Recognition of a YceI family protein by a nanobody

The target is a YceI family protein from Deefgea, or possibly one domain of it, with this sequence: MMFRSLIAASLLLIGSHAIAAQSLNTAKSQLNFTFKQMNTPVDGNFKNFTAKINFNPAKPETAKAEIIVDLASIDVGGPDGNGEAKKKAWFDIASNPKATFTATSVKALGGGQFETKGKLMIKGVSHDVAGKMTAKTVGNDLLLEGSIPVLRLQYKIGDGVWADTGTVADEVIVKYKLLLTGKAD

Its binding site brings together helices, strands and loops. The binder is a nanobody that starts from this sequence: QVQLQESGGGLVQAGGSLRLSCAASGRILSKYFVGWYRQAPGKEREFVATILPGGSTEYADSVKGRFTISRDNAKNTVYLQMNSLKPEDTAVYYCAAWKNPNVFLIKSTSPSSAYWGQGTQVTVSS

Modelled complex:
Amino acid sequence: MMFRSLIAASLLLIGSHAIAAQSLNTAKSQLNFTFKQMNTPVDGNFKNFTAKINFNPAKPETAKAEIIVDLASIDVGGPDGNGEAKKKAWFDIASNPKATFTATSVKALGGGQFETKGKLMIKGVSHDVAGKMTAKTVGNDLLLEGSIPVLRLQYKIGDGVWADTGTVADEVIVKYKLLLTGKAD
Amino acid sequence: QVQLQESGGGLVQAGGSLRLSCAASGRILSKYFVGWYRQAPGKEREFVATILPGGSTEYADSVKGRFTISRDNAKNTVYLQMNSLKPEDTAVYYCAAWKNPNVFLIKSTSPSSAYWGQGTQVTVSS
């Protein structure tokens, strides 16, 4: 009698836990960037972003990822600079508050390394981007670390007098650390 | 090391003009960001204008169309031509030069890592 009831409860619990999707641990994840001005690195980050990621390192071709960045969360080192970055010549957040990345492919390169490709949309303009990523198991979690070079002028970021690539480089390196909890499908 | 000397300040009537000069010694300014800042009594120092190494210029909204920043490489000097002066332009004007500033912070009220001049007083009477 009690034995049959315990089996039924155990099966329901197993069913609930077996379908848990991966989720982003925001507190332990980072979205950083760097670019060069007159051969000197300038660093920044975005404090608020969300991600829907399903990534199994053993089946990288099945990867799905969508990352949404709140551009108002930019930090380049202070309130005056953060305010400048939000203006029309830069991100123009009044008209374009979000950036989105959608993965299109992930390929294994061997040794825990992967090539990632996707579409990046900023200021209403979409372009293909590609970069390299590593995946490392940390306890029961999966740590993704990587970089994506982005050409800022393709998105009209820093136009007008700032379009001079001799002063501010066109290339911006996005550097990320994404800690995923749960299991991929 | 860069040493900067401002000159050309003085007393002027509203609607008048002044030309400030920022002369450098020790280093060539053509490879620097060079900016003008001003500080009125009891106020924070504020951005006025900057000229980039490539010659592009940026201005504070309050001075656009009235002030012009320029560079004379032969004299190693940067100028601020100030036209249509107003009493609210009264301040000590400072020249600053950076090798490699954070571009987002050039317009800040407290830029760091710059060489600064001693300042020149501009007084606009009504």

Numbering is sequential along each chain and follows no antibody scheme. The target's site includes aromatic Phe35, Trp90 and Trp162, nonpolar Met38 and Val161, polar Gln37 and Thr40, and acidic Asp80, Glu84 and Asp164. Below, residues are the nanobody's unless assigned to the target. All structures and outcomes are computed predictions, with nothing measured in a laboratory.

The starting nanobody serves as the current lead. A design with leucine in place of Lys99 and proline in place of Val103 is predicted to be affinity-lowering, and cannot be placed reliably on the target. In CDR3, Lys99 makes no steady contact, but Val103 nestles among the target's Phe35, Trp90, Trp162 and Val168, with a backbone hydrogen bond to target Gln37. Proline lacks an amide hydrogen and restricts the backbone, so it may disrupt this arrangement.

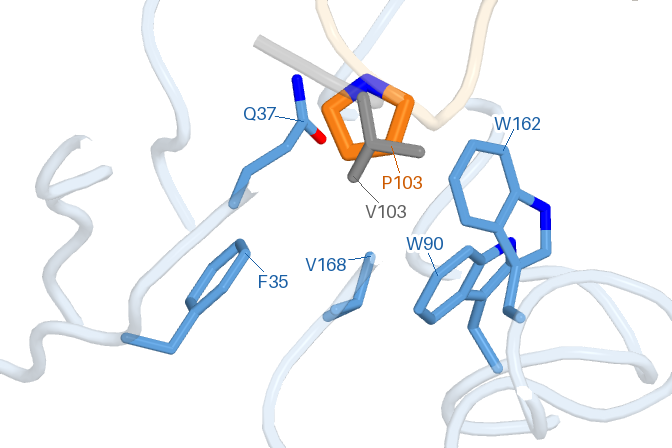
Proline in place of Val103, with the old side chain gray, the new one orange, and target Phe35, Gln37, Trp90, Trp162 and Val168 blue. Here and below, any dashes link polar atoms that lie close in one sampled model; the discussion ignores those that don't recur across predictions.

For aspartate in place of Glu58 and asparagine in place of Trp98, the predicted effect on binding is favorable. The shorter acid in CDR2 still rests against target Val161, while position 98 makes no lasting contact before or after. Asn100 gains a hydrogen bond to the backbone of target Gln37, perhaps through a shift in CDR3. Both replacements enter the current lead, their separate contributions unknown.

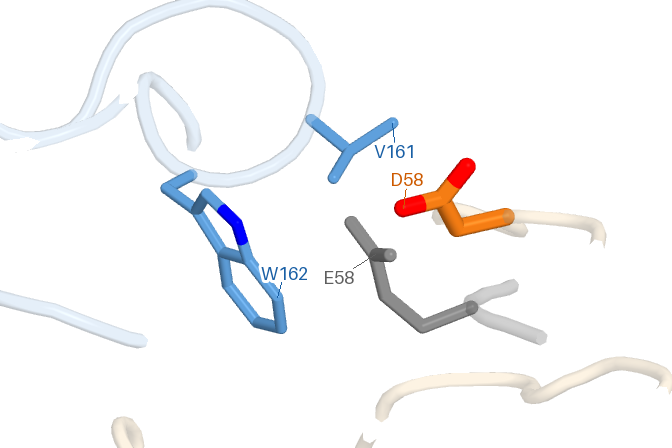
Aspartate in place of Glu58, with target Val161 and Trp162.

With histidine in place of both Gly54 and Pro101, predicted affinity goes down. Gly54 in CDR2 grazes the target's Asp164 and Thr167, and the Pro101 backbone bonds to target Gln37. Either histidine might crowd its surroundings, but the modelled complex is too uncertain to tell.

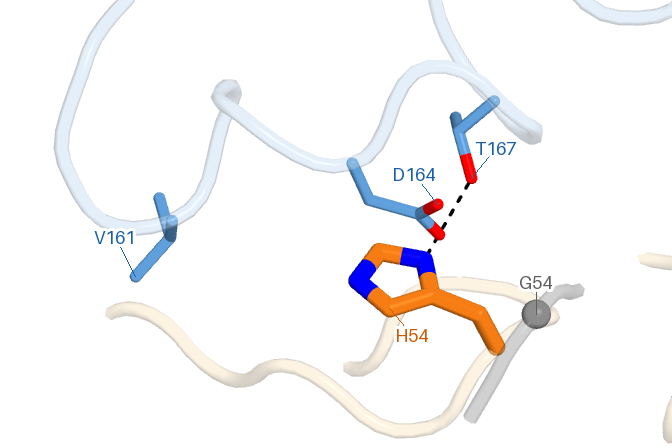
Histidine in place of Gly54, with target Val161, Asp164 and Thr167.

The design with lysine in place of Asp58, tyrosine in place of Asn100 and methionine in place of Ile106 is computed to be strongly affinity-lowering. No dependable binding geometry emerges. In the current lead, Asn100 hydrogen-bonds to the target's Gln37 and Thr40, which a bulky tyrosine probably cannot reproduce. Reversing the charge beside target Val161, or changing the side chain against target Trp162, may also contribute.

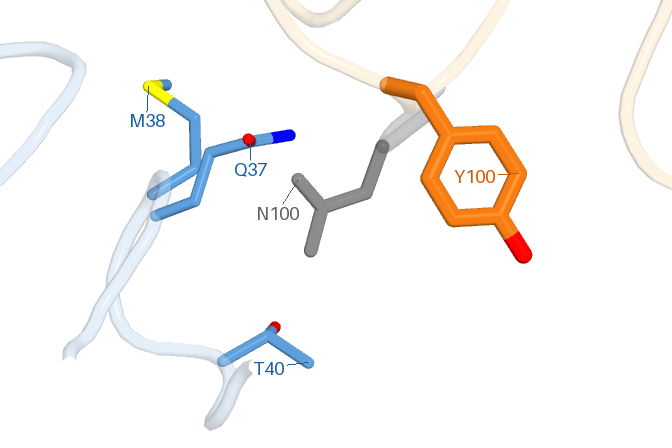
Tyrosine in place of Asn100, overlaid on the earlier design's pose, with target Gln37, Met38 and Thr40.

Leucine in place of Lys99 and proline in place of Val103 recur, now on the updated lead, and the computed call is unfavorable. Lys99 still has no regular partner, whereas Val103 holds its aromatic contacts and its bond to target Gln37. The placement again becomes unreliable, with proline the likelier cause.

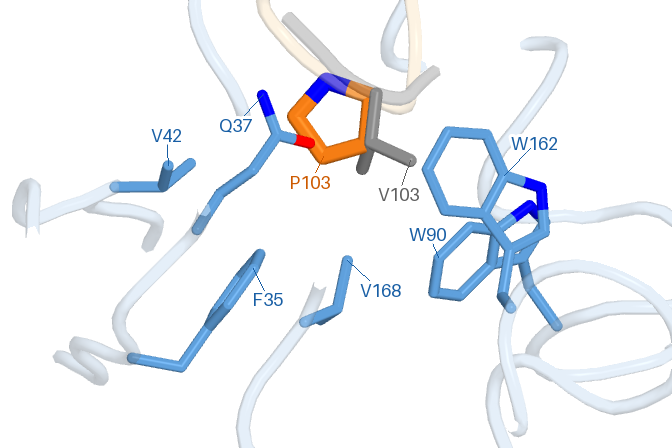
Proline in place of Val103, with target Phe35, Gln37, Val42, Trp90, Trp162 and Val168.

With glutamine in place of Phe33 and lysine in place of Ser56, expected affinity falls sharply. Phe33 in CDR1 lies against the target's Gln37 and Thr167, and Ser56 skims its Val161 and Asp164. Losing the ring or lengthening residue 56 could spoil the fit, though there is no trustworthy complex to inspect.

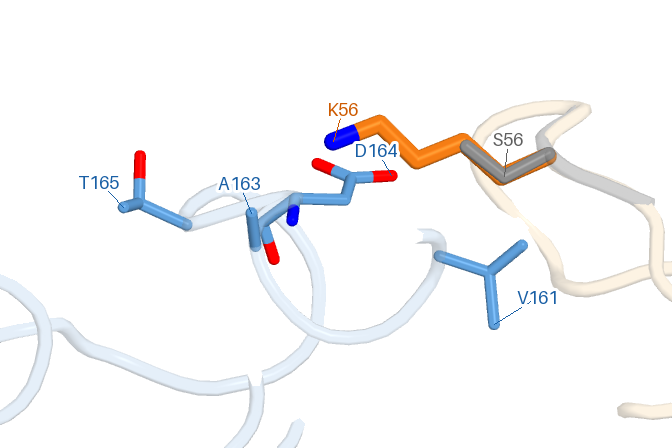
Lysine in place of Ser56, overlaid on the earlier design's pose, with target Val161, Ala163, Asp164 and Thr165.

Glycine in place of Ser56 is predicted to be affinity-enhancing, and joins the current lead. Glycine only brushes target Val161, but Leu52 now settles against that valine. Removing the side chain plausibly lets CDR2 fit more closely. The gain comes even though Asn102 loses its hydrogen bond to the backbone of target Val76.

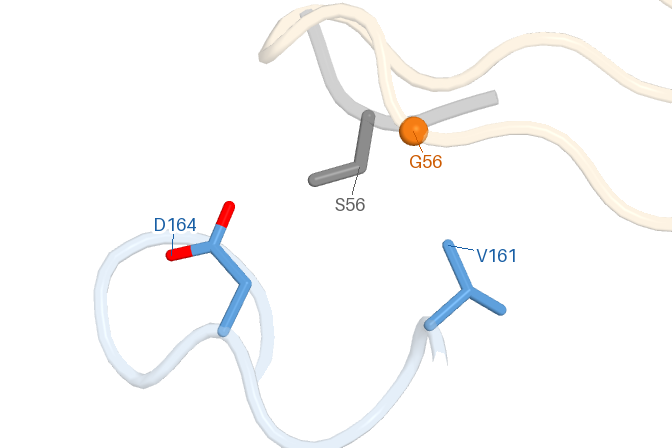
Glycine in place of Ser56, with target Val161 and Asp164.

For isoleucine in place of Gly56 and leucine in place of Asn102, the modelled effect on binding is unfavorable. Both turn glancing contacts into packing, Ile56 with the target's Val161 and Asp164 and Leu102 with its Val42. Yet Leu52 loses target Val161, suggesting that bulk at 56 displaces a more useful contact.

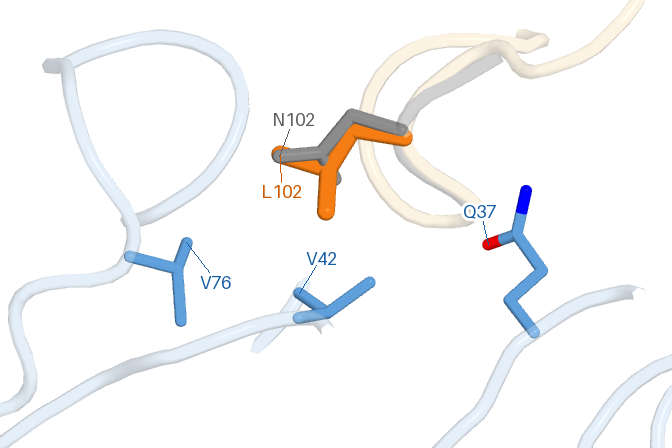
Leucine in place of Asn102, with target Gln37, Val42 and Val76.

With tyrosine in place of both Leu52 and Pro101, predicted affinity drops steeply, and the binding mode is left unresolved. Leu52 fits against the target's Val161 and Trp162, while Pro101 may shape the backbone for its bond to target Gln37. A large ring could upset either role.

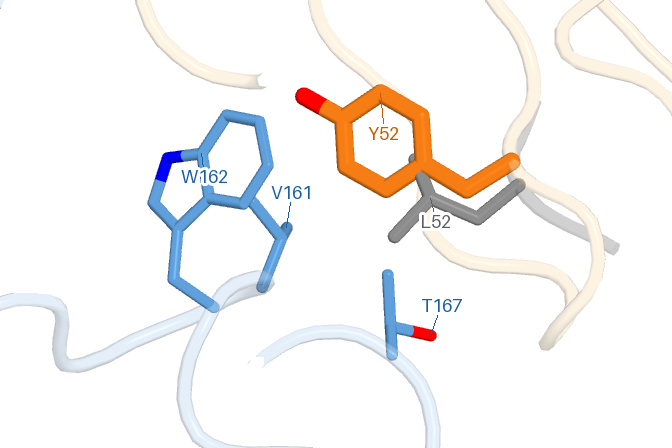
Tyrosine in place of Leu52, with target Val161, Trp162 and Thr167.

The design with asparagine in place of Thr57, alanine in place of Val103 and isoleucine in place of Leu105 is modelled as strongly affinity-lowering, with no convincing complex. Thr57 hardly reaches target Val161, but Val103 meets the target's Trp90 and Trp162, and Leu105 covers its helical Asp80 and Gly81. Alanine probably leaves the aromatic surface underfilled, and isoleucine's branch near the backbone may suit the helix poorly.

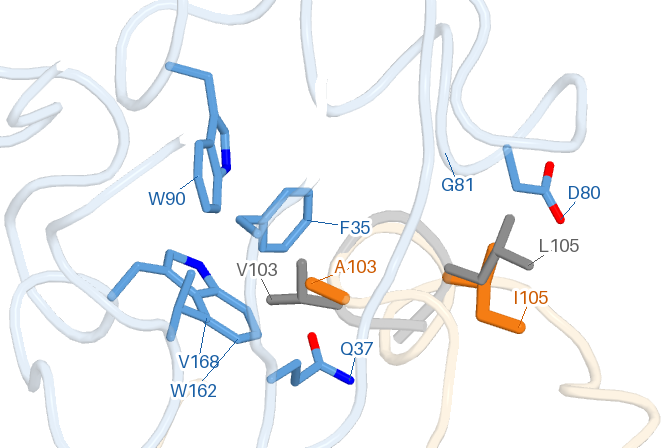
Alanine in place of Val103 and isoleucine in place of Leu105, with target residues including Asp80, Gly81, Trp90 and Trp162.

For leucine in place of both Phe33 and Pro101, with threonine in place of Asn102, the predicted effect is very unfavorable. Residue 33 trades target Thr167 for target Met38, Thr102 reaches target Val42, and Leu105 loses target Gly81. Residue 101 keeps its backbone bond to target Gln37. These modest shifts do not explain so large a decline.

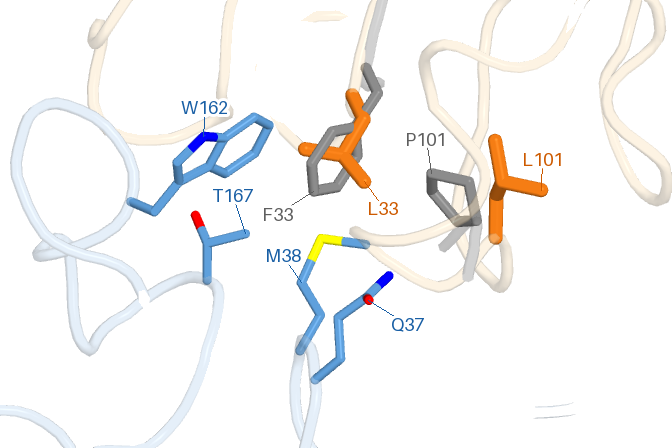
Leucine in place of both Phe33 and Pro101, with target Gln37, Met38, Trp162 and Thr167.

With glutamate in place of Asp58 and arginine in place of Ser108, computed affinity goes down. Arginine keeps serine's contact with target Asp80 and adds a salt bridge to target Glu84, but approaches the positive target Lys87. Glu58 extends to target Trp162 while Leu52 loses target Val161. Repulsion or lost packing may outweigh the new ion pair.

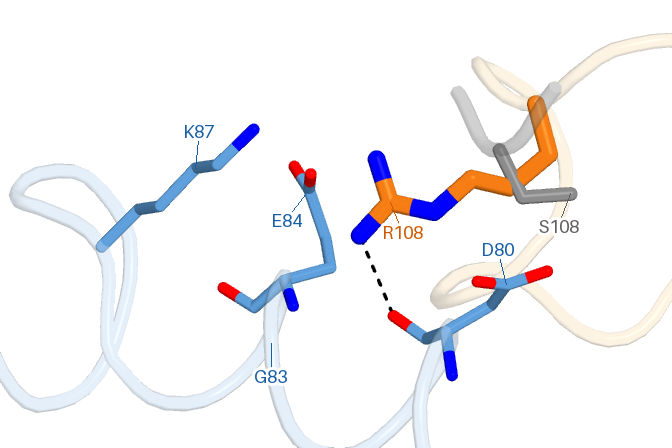
Arginine in place of Ser108, with target Asp80, Gly83, Glu84 and Lys87.

Glutamate in place of Asn102, on its own, is predicted to be strongly affinity-lowering, leaving the nanobody without a well-defined position. Asn102 touches the target's Gln37 and Val76 only lightly, so light contact does not imply freedom to vary. A longer, charged side chain may be costly to bury here, or be repelled by the site's acids.

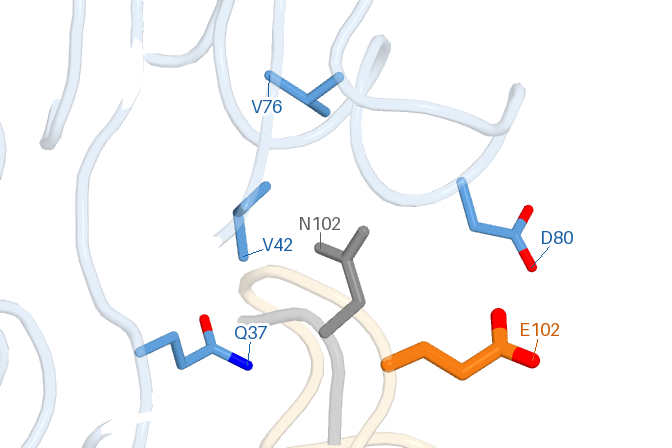
Glutamate in place of Asn102, with target Gln37, Val42, Val76 and Asp80.

For serine in place of Gly54 and alanine in place of Thr57, the computed call is favorable, and both pass into the current lead. These small residues stay at the margin, Ser54 near the target's Asp164 and Thr167 and Ala57 near its Val161. The benefit appears indirect, since target Trp162 gains packing from Phe33 and a hydrogen bond with Asp58.

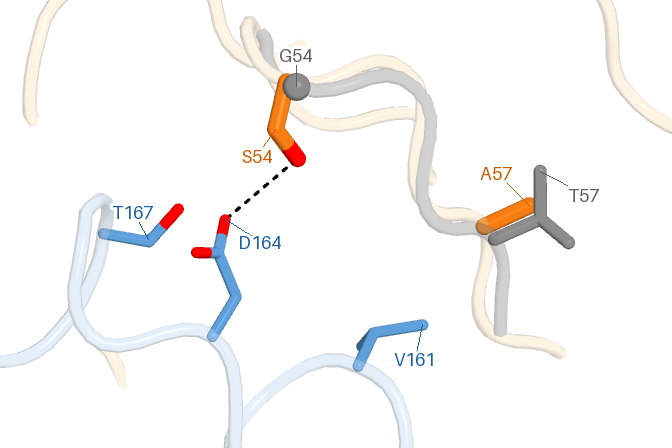
Serine in place of Gly54 and alanine in place of Thr57, with target Val161, Asp164 and Thr167.

With valine in place of Ile106, predicted affinity holds about steady, and the current lead is unchanged. Either side chain lies against target Trp162, so isoleucine's extra carbon seems dispensable. Val103 picks up target Val168 without evident benefit.

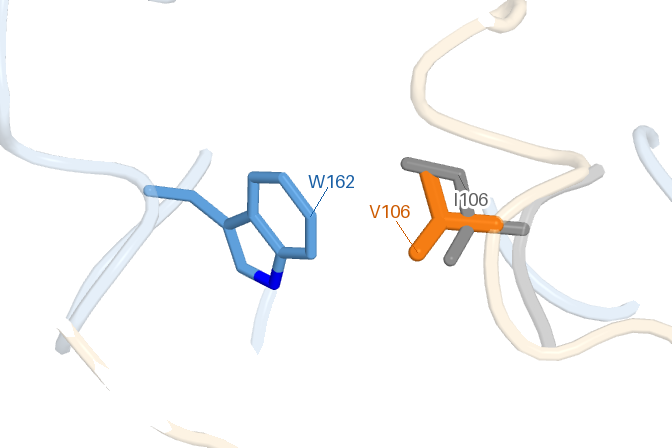
Valine in place of Ile106, with target Trp162.

The design with isoleucine in place of Leu29, valine in place of Ile106 and leucine in place of Pro111 is computed to be affinity-enhancing, and becomes the current lead. Val106 stays on target Trp162, and Val103 again reaches target Val168. Lys107 now forms a salt bridge with target Glu84, and Ser108 a hydrogen bond with target Asp80. Positions 29 and 111 have no persistent target contact, but since valine alone is neutral, one or both probably help by adjusting loop shape.

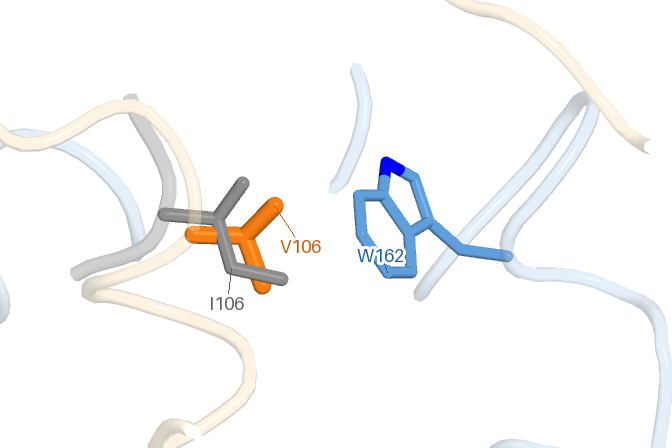
Valine in place of Ile106, beside target Trp162.

For glycine in place of Pro101, glutamate in place of Asn102 and threonine in place of Leu105, the expected effect on binding is very unfavorable, and no reliable complex results. Glutamate, harmful alone, could suffice. Glycine may also loosen the backbone bonded to target Gln37, and threonine may cover target Asp80 less well.

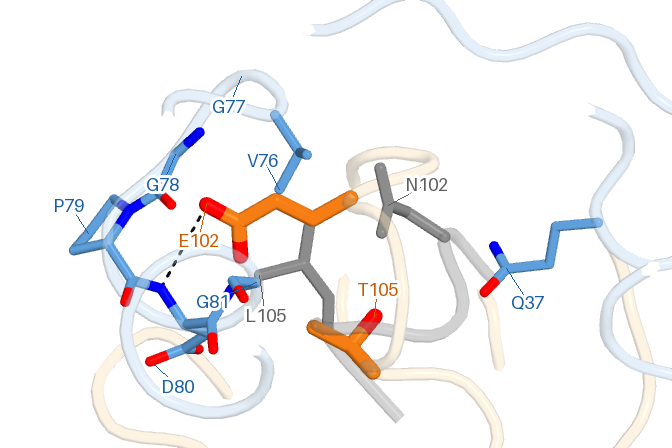
Glutamate in place of Asn102 and threonine in place of Leu105, with target Gln37 and the target stretch from Val76 to Gly81.

The best design overall carries Ile29, Ser54, Gly56, Ala57, Asp58, Asn98, Val106 and Leu111. Its interface is confidently modelled, and it is predicted to bind far better than the start. Its sequence is: QVQLQESGGGLVQAGGSLRLSCAASGRIISKYFVGWYRQAPGKEREFVATILPSGGADYADSVKGRFTISRDNAKNTVYLQMNSLKPEDTAVYYCAANKNPNVFLVKSTSLSSAYWGQGTQVTVSS

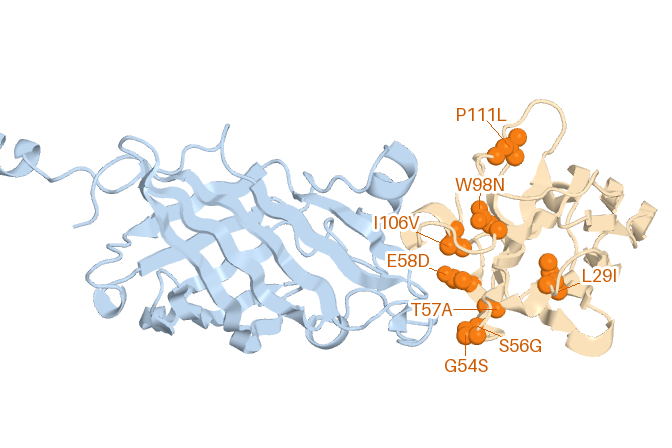
The whole final complex, with the target pale blue, the nanobody pale orange and side chains that differ from the start as orange spheres.

For this target, the predictions favor a nonpolar CDR3 core, with Val103 and Phe104 against the target's Phe35 and Trp90, and valine or isoleucine at 106 against its Trp162. Phe104 is never varied, so its role is inferred from contacts alone. Asn100 and the backbones of Pro101 and Val103 bond to target Gln37, while Leu105, Lys107, Ser108 and Ser110 meet the acidic helix bearing target Asp80 and Glu84. Phe33, Leu52, Pro53 and a short acid at 58 cover the target's Met38, Val161 and Trp162, with small residues favored at 54, 56 and 57.

The clearest thing to avoid is glutamate at 102. From combined replacements only, the predictions also disfavor proline or alanine at 103, the loss of Pro101 or Phe33, and bulkier side chains at 52, 54, 56 and 100.